# A nanobody against an Agreia KaiB domain-containing protein

The target is a KaiB domain-containing protein from Agreia.

Target sequence: MTETSTPRSAELTLLVAGESSATRSARATLDTLIGDGLAEASHVRVIDILQQPDYALRYRVYFTPSLIVETSTATTTIVGDLHELDEVRSLLAAA

Starting nanobody, numbered sequentially along the chain: QVQLQESGGGLVQPGGSLRLSCAASGFTFSDAPMSWVRQAPGEGREWVSSIDPGGDQRFYAKSVKGRFTIARDNVKNTLYLLMDSLKSDDTAVYYCAKTAGADFYRYASWGQGTQVTVSS

The two are predicted to dock like this:
């Protein structure tokens, strides 16, 4: 069981626009979160808005990379290369 | 052509406040996400804050969160940065910037900048 004591797992969607050093950093942060048990691999997805532009409109995303964190109580958007791992960890721990 | 003109900088004591403005023209301001970026002497550019076209989503660098507020007035085509609890580390030239497409770290246009100096 890789979930918390409740059935509420965060859904993480990383929106990117092609390849960039910021995107590679953001993906590495997601891998770390999965390895640390703060995120479930089956609840993490990466969407390239150059290939699927409707997702940018759907999530109202104007900056990439962006991580959309959906919990039972809130939806939070974190922009940039996600180098501030503590911010992301804090958000997921509070879920 | 895109024109961005920053103003409102100055010399201020630590703990003080300033309001920066950026007058925008040459594009549909209300359709554009906007950012503030700063550059301290001898340093590279540092992202400070960003705001979506409608003003609903606002993002801040960790170093300024809780102290700075980004805002926009889409009627007056003006971007603002309200700076409170200023520290010496906030000393920099502040630029209003329009991103290149969706890329958070690529800026297509920016103004001449406005100097903010925080010293006792």
């Amino acid at each position: 069981m890789t979930e918390t004591s409740t059935p509420r797992s965060a859904e993480l969607t990383l929106l990117v626009a092609g390849e960039s050093s910021a995107t590679r950093s953001a993906r590495a942060t997601l891998d770390t979160l999965i390895g640390d048990g703060l995120a479930e691999a089956s609840h993490v997805r990466v969407i390239d808005i150059l290939q699927q532009p409707d997702y940018a409109l759907r999530y109202r995303v104007y900056f990439t990379p962006s991580l959309i964190v959906e919990t039972s109580t809130a939806t939070t958007t974190i922009v940039g290369d996600l180098h501030e791992l503590d911010e992301v960890r804090s958000l997921l721990a509070a879920a | 052509q895109v024109q961005l003109q920053e103003s409102g900088g100055g010399l201020v004591q630590p703990g003080g406040s300033l309001r920066l403005s950026c007058a925008a023209s040459g594009f549909t301001f209300s359709d554009a996400p906007m950012s503030w970026v700063r550059q301290a002497p001898g340093e590279g550019r540092e992202w400070v804050s960003s705001i979506d076209p409608g003003g609903d989503q606002r993002f801040y660098a960790k170093s300024v969160k809780g102290r700075f507020t980004i805002a926009r007035d889409n009627v007056k085509n003006t971007l603002y940065l309200l700076m409170d609890s200023l520290k010496s580390d906030d000393t920099a030239v502040y630029y209003c910037a329009k991103t290149a497409g969706a890329d958070f770290y690529r800026y297509a246009s920016w103004g001449q900048g406005t100097q903010v100096t925080v010293s006792s």

Every structure and every effect on binding described here is predicted by computation, not measured.

## Around the target's Tyr62, Phe63 and Thr64

What happens on swapping the binder's proline 33 to tryptophan, where CDR1 rests against the target's Tyr62 and Phe63?

The modelled interaction gets much weaker, and the mutant has no reliable placement on the target. Tryptophan is probably too large here, and the loop may also miss proline's rigidity.

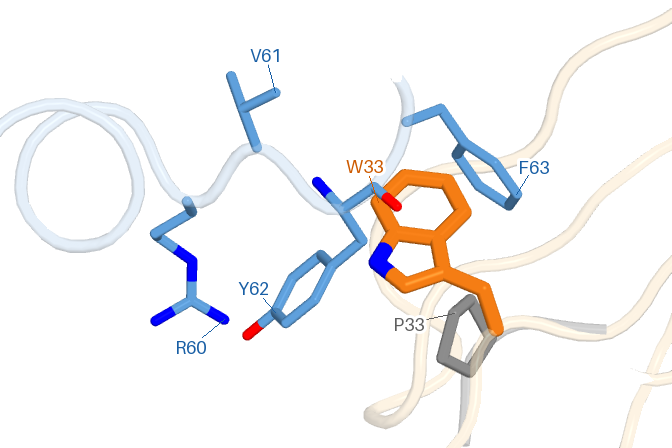
Proline 33 to tryptophan, overlaid on the earlier pose, with the old side chain gray, the new one orange and target residues Arg60, Val61, Tyr62 and Phe63 blue. The close-ups each come from a single predicted structure, whose polar contacts are dashed; some don't hold up in repeat predictions, and the text doesn't count them.

In the binder's CDR3, Phe104 touches the target's Phe63, Val79 and Gly80 and shares a backbone hydrogen bond with Thr64. What does phenylalanine 104 to proline do?

It gives a far poorer predicted binder with an uncertain pose. Proline restricts the backbone and has no amide hydrogen, so it likely disrupts the pairing with Thr64.

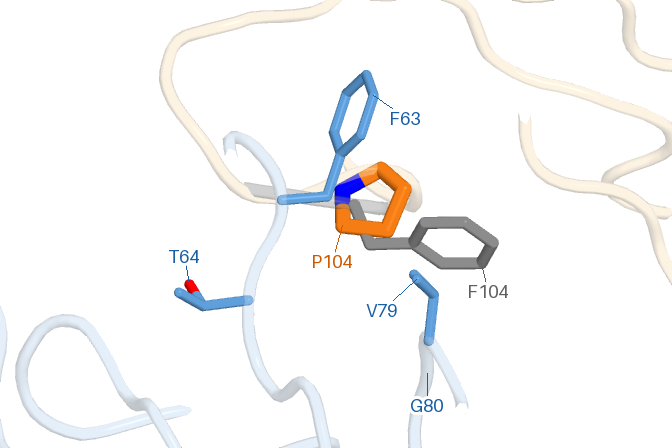
Phenylalanine 104 to proline, beside the target's Phe63, Thr64, Val79 and Gly80.

How about proline 53 to tryptophan, at a CDR2 position that lies against the target's Tyr62?

This mutant comes out far behind in the prediction, without a dependable pose. The bulky ring may crowd Tyr62, or the loop may need proline to keep its shape.

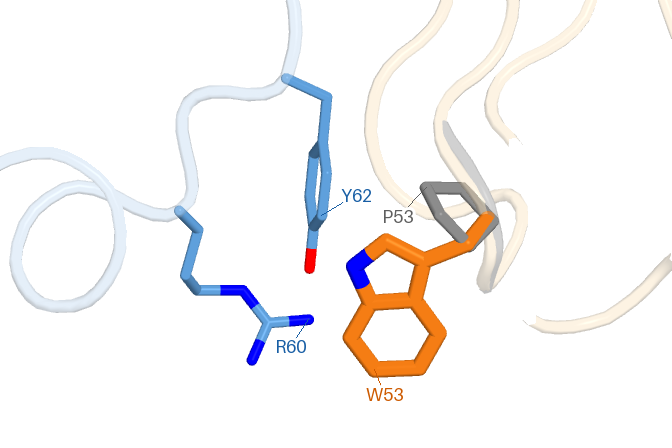
Proline 53 to tryptophan, overlaid on the earlier pose near the target's Arg60 and Tyr62.

What follows from phenylalanine 104 to tyrosine, which adds a hydroxyl to the binder ring lying on the target's Phe63, Val79 and Gly80?

The mutant underperforms badly in silico, and no convincing complex forms. This largely nonpolar patch may offer the hydroxyl neither room nor a hydrogen-bond partner.

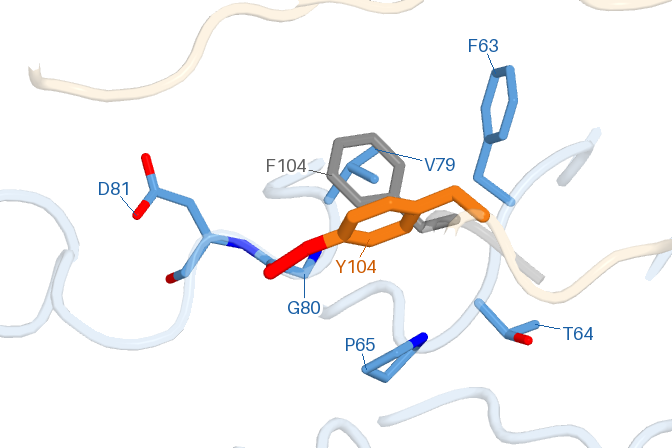
Phenylalanine 104 to tyrosine, among target residues including Phe63, Val79 and Gly80.

How does the binder take proline 33 to methionine, putting a flexible chain where proline meets the target's Tyr62 and Phe63?

Predicted binding is much weaker, and the pose is unsettled. Since methionine fares as tryptophan does, hydrophobicity alone seems insufficient here.

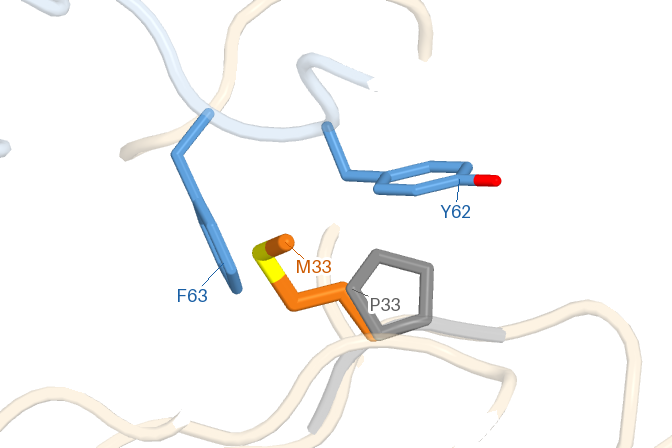
Proline 33 to methionine, overlaid on the earlier pose by the target's Tyr62 and Phe63.

The binder's Ala102, in CDR3, hydrogen-bonds through its backbone to the backbone and side chain of the target's Thr64. What comes of alanine 102 to phenylalanine?

The modelled interaction gets stronger, and this mutant replaces the starting sequence as the working design. Phe102 keeps those bonds and settles against the target's Ile49, Ala56, Tyr62 and Thr64, while the binder's Asp52 gains a salt bridge to the target's Arg60. The ring probably covers hydrophobic surface that alanine cannot reach.

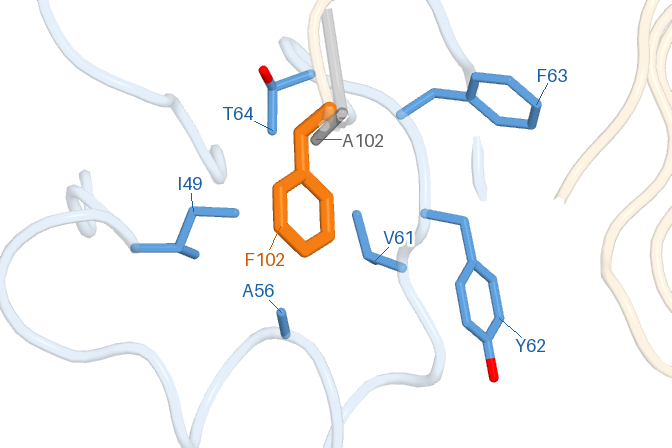
Alanine 102 to phenylalanine, with target residues including Ile49, Ala56, Tyr62 and Thr64.

## CDR2 and the contacts at the target's Asp81

What is the effect of phenylalanine 59 to isoleucine, where CDR2 lies across the target's Phe63, Thr77 and Val79?

The result is a much poorer predicted binder than the working design, with no trustworthy pose. A shorter, branched side chain may be unable to span the surface that the flat ring covers.

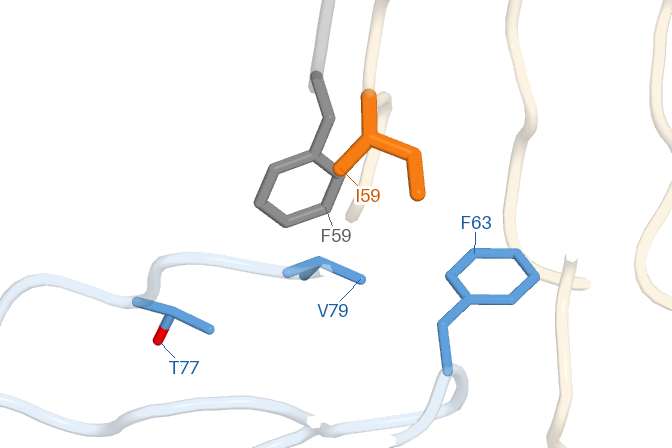
Phenylalanine 59 to isoleucine, facing the target's Phe63, Thr77 and Val79.

The binder's Asp56, in CDR2, forms a salt bridge with the target's Arg60. Where does aspartate 56 to glycine leave the design?

It is about level in the prediction, and the swap is not kept. Gly56 makes no lasting contact, and the binder's Asp52 also loses its bridge to Arg60, while its Gln57 gains a hydrogen bond to the target's Thr77. Either the bridges contribute little or the new bond offsets their loss.

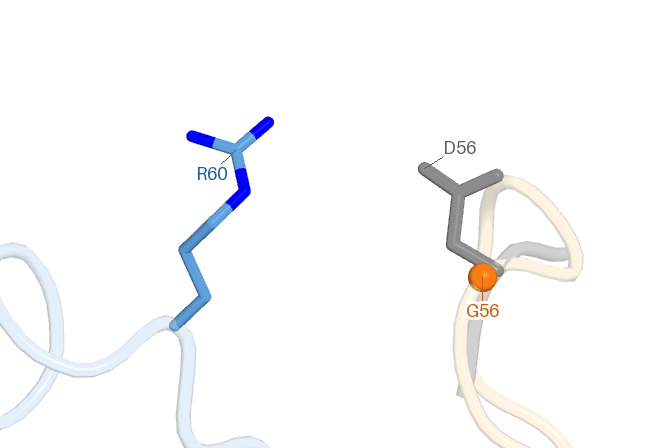
Aspartate 56 to glycine, near the target's Arg60.

In CDR3, Tyr105 touches the target's Ala22, Gly80 and Asp81, hydrogen-bonding to both the backbone and side chain of Asp81. How does tyrosine 105 to phenylalanine fare?

It underperforms the working design in silico. The ring keeps the same neighbours but the hydrogen bonds disappear, which suggests that the hydroxyl helps hold this part of the interface.

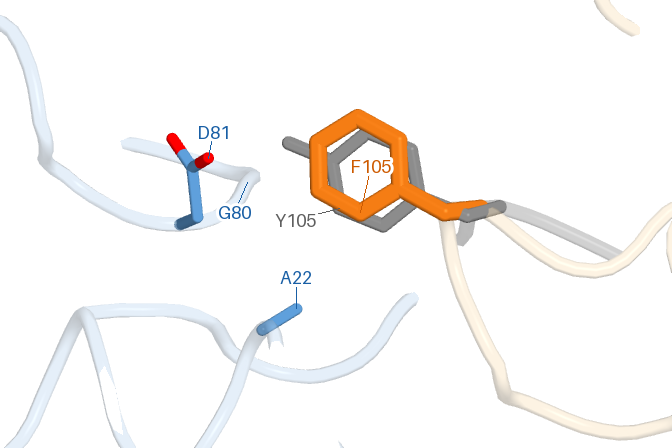
Tyrosine 105 to phenylalanine, beside the target's Ala22, Gly80 and Asp81.

What about serine 50 to phenylalanine, at a CDR2 position touching the target's Phe63?

The modelled interaction weakens sharply, and the binder cannot be placed with confidence. Serine already reaches Phe63, so there is probably no space for an added ring.

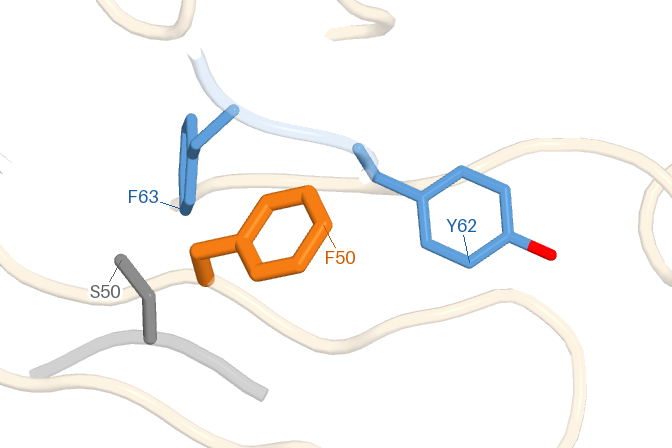
Serine 50 to phenylalanine, next to the target's Tyr62 and Phe63.

Does anything change with aspartate 56 to glutamate, which lengthens the binder side chain paired with the target's Arg60?

Predicted binding is essentially unchanged, and the working design keeps aspartate. Glu56 makes the same salt bridge. Together with the glycine mutant, this points to a tolerant position.

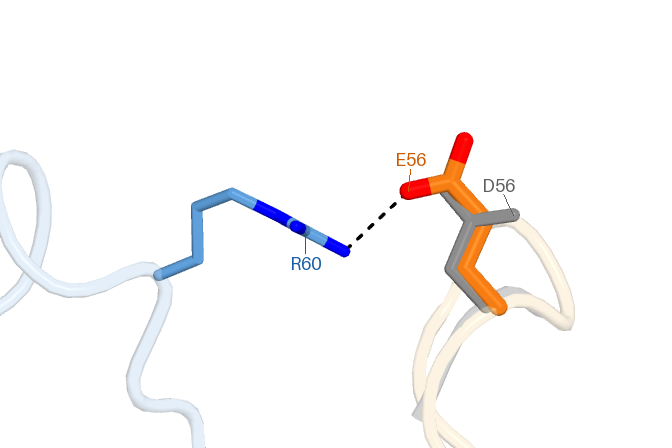
Aspartate 56 to glutamate, with the target's Arg60.

## Where CDR3 and CDR1 meet the target

What does threonine 99 to histidine do, at a CDR3 position resting on the target's Phe63?

The mutant comes out ahead in the prediction and becomes the working design, carrying His99 alongside Phe102. His99 still touches Phe63, and the binder's Phe102 loses its hydrogen bond to the side chain of the target's Thr64. These contacts do not explain the gain, though histidine's flat ring may fit Phe63 more closely.

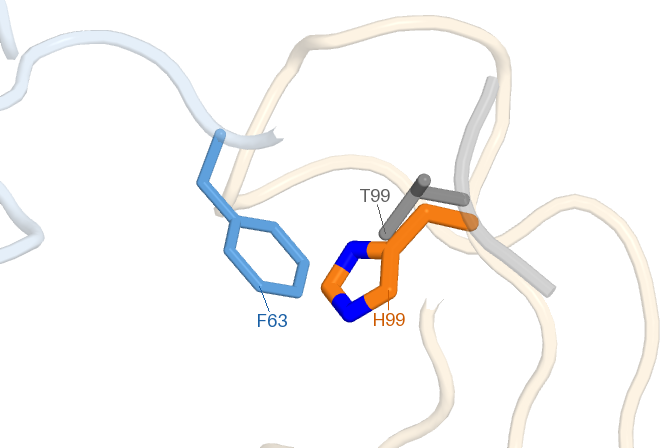
Threonine 99 to histidine, against the target's Phe63.

How does the binder respond to tyrosine 105 to leucine, replacing the residue that lies on the target's Ala22, Gly80 and Asp81 and hydrogen-bonds to the last?

It becomes a poorer predicted binder. Leu105 only grazes Ala22, and the binder's Phe104 loses contact with the target's Phe63, although its Phe102 regains the bond to the target's Thr64. Leucine apparently lacks tyrosine's reach as well as its hydroxyl.

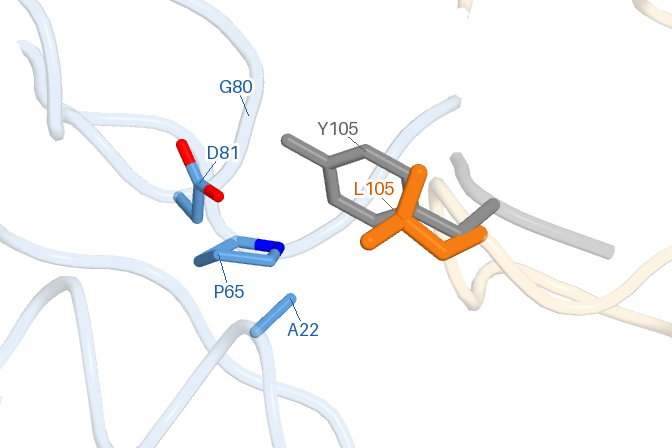
Tyrosine 105 to leucine, near the target's Ala22, Pro65, Gly80 and Asp81.

And phenylalanine 104 to isoleucine, where the binder touches the target's Phe63, Val79 and Gly80 and pairs with the backbone of Thr64?

This mutant outperforms the working design by a wide margin in silico and takes its place. Ile104 keeps Phe63, Val79 and the backbone bond but gives up Gly80. Elsewhere, the binder's Phe102 gains packing on the target's Ala17 and Thr64, and its Lys62 on the target's Glu84, while its Tyr105 loses the bond to the side chain of the target's Asp81. A compact, branched residue may seat the loop better than either aromatic ring, while preserving the backbone amide hydrogen that proline lacks.

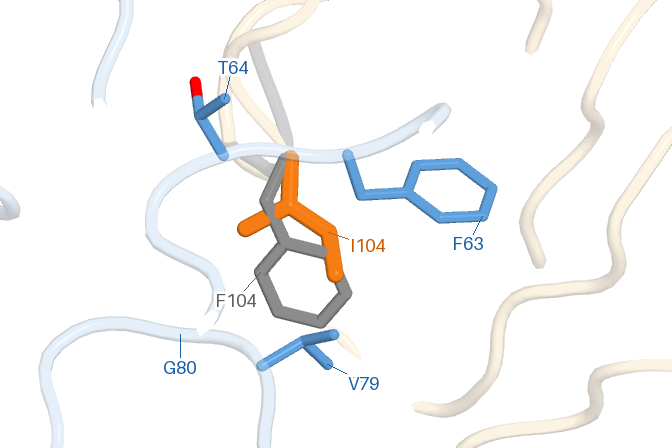
Phenylalanine 104 to isoleucine, among the target's Phe63, Thr64, Val79 and Gly80.

What results from proline 33 to valine, which puts a binder residue of similar size against the target's Tyr62 and Phe63?

The mutant falls far behind in the prediction and finds no clear pose. With valine, methionine and tryptophan all faring badly, the position likely depends on proline's particular ring shape or backbone constraint.

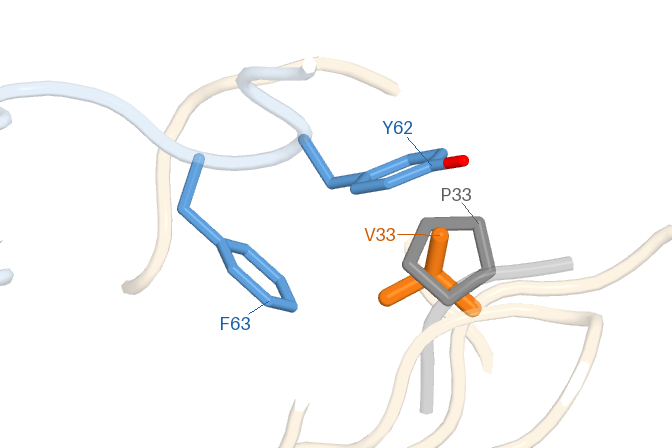
Proline 33 to valine, beside the target's Tyr62 and Phe63.

The binder's Asp103, in CDR3, only brushes the target's Ser20 and Thr64. How does aspartate 103 to glutamine compare?

The modelled interaction is about as strong as before, so Asp103 stays. Gln103 hydrogen-bonds to the target's Ser20 and the backbone of its Ala17, and the binder's Ile104 picks up contact with the target's Thr64. The new bonds may merely replace ones made with water.

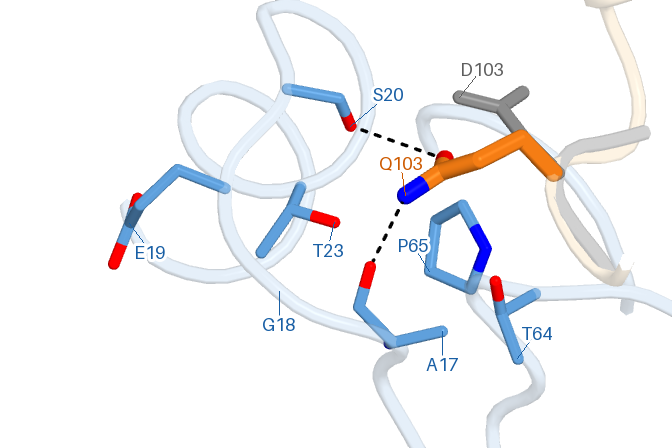
Aspartate 103 to glutamine, with target residues including Ala17, Ser20 and Thr64.

What happens with phenylalanine 102 to tyrosine, where the binder lies against the target's Ala17, Ile49, Tyr62 and Thr64?

The two designs perform alike in silico, and Phe102 is retained. Tyr102 has the same neighbours and the same backbone bond to Thr64, so the ring appears to do the work, with the hydroxyl simply tolerated.

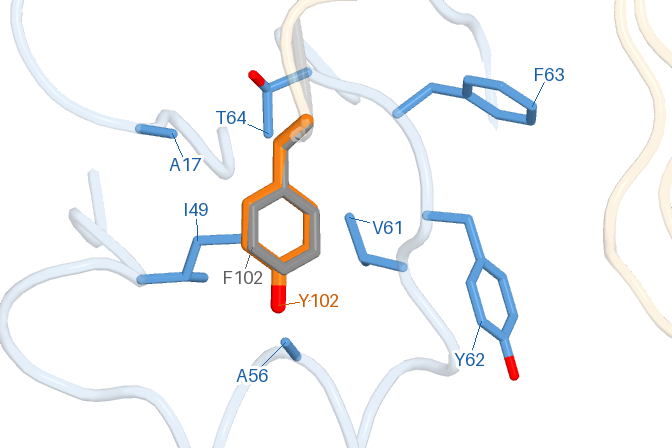
Phenylalanine 102 to tyrosine, with target residues including Ala17, Ile49, Tyr62 and Thr64.

## The whole interface

The best design combines threonine 99 to histidine, alanine 102 to phenylalanine and phenylalanine 104 to isoleucine, all in CDR3. It is a far better predicted binder than the starting nanobody, and its interface is modelled with confidence.

Its sequence: QVQLQESGGGLVQPGGSLRLSCAASGFTFSDAPMSWVRQAPGEGREWVSSIDPGGDQRFYAKSVKGRFTIARDNVKNTLYLLMDSLKSDDTAVYYCAKHAGFDIYRYASWGQGTQVTVSS

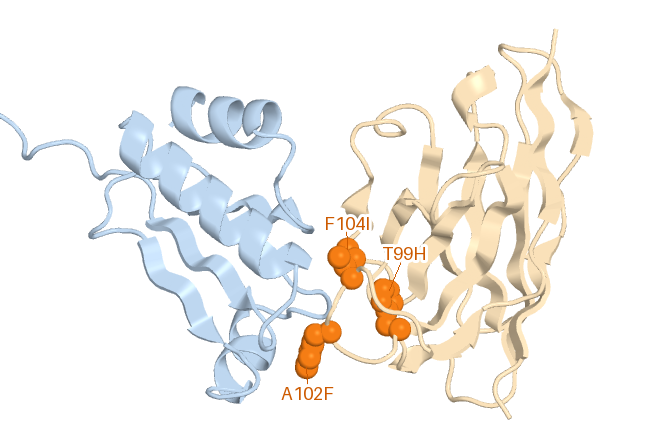
The final complex, with the target pale blue, the binder pale orange and the side chains that differ from the start as orange spheres.

What does this target want from a binder?

The predictions favor a close fit around the target's Tyr62, Phe63 and Val79, with backbone hydrogen bonds from binder positions 102 and 104 to the target's Thr64. In CDR3 they favor histidine over threonine at 99, an aromatic ring at 102, a compact hydrophobic isoleucine at 104, and tyrosine at 105 to hydrogen-bond with the target's Asp81. In the other binder loops they favor keeping Pro33, Pro53, a small Ser50 and an aromatic Phe59.

The polar swaps tried at binder positions 56 and 103 make little predicted difference, even when bonds are gained or lost. The changes to avoid, by these predictions, are replacing Pro33, adding large rings at 50 or 53, trading Phe59 for isoleucine, putting proline or tyrosine at 104, and removing the hydroxyl at 105.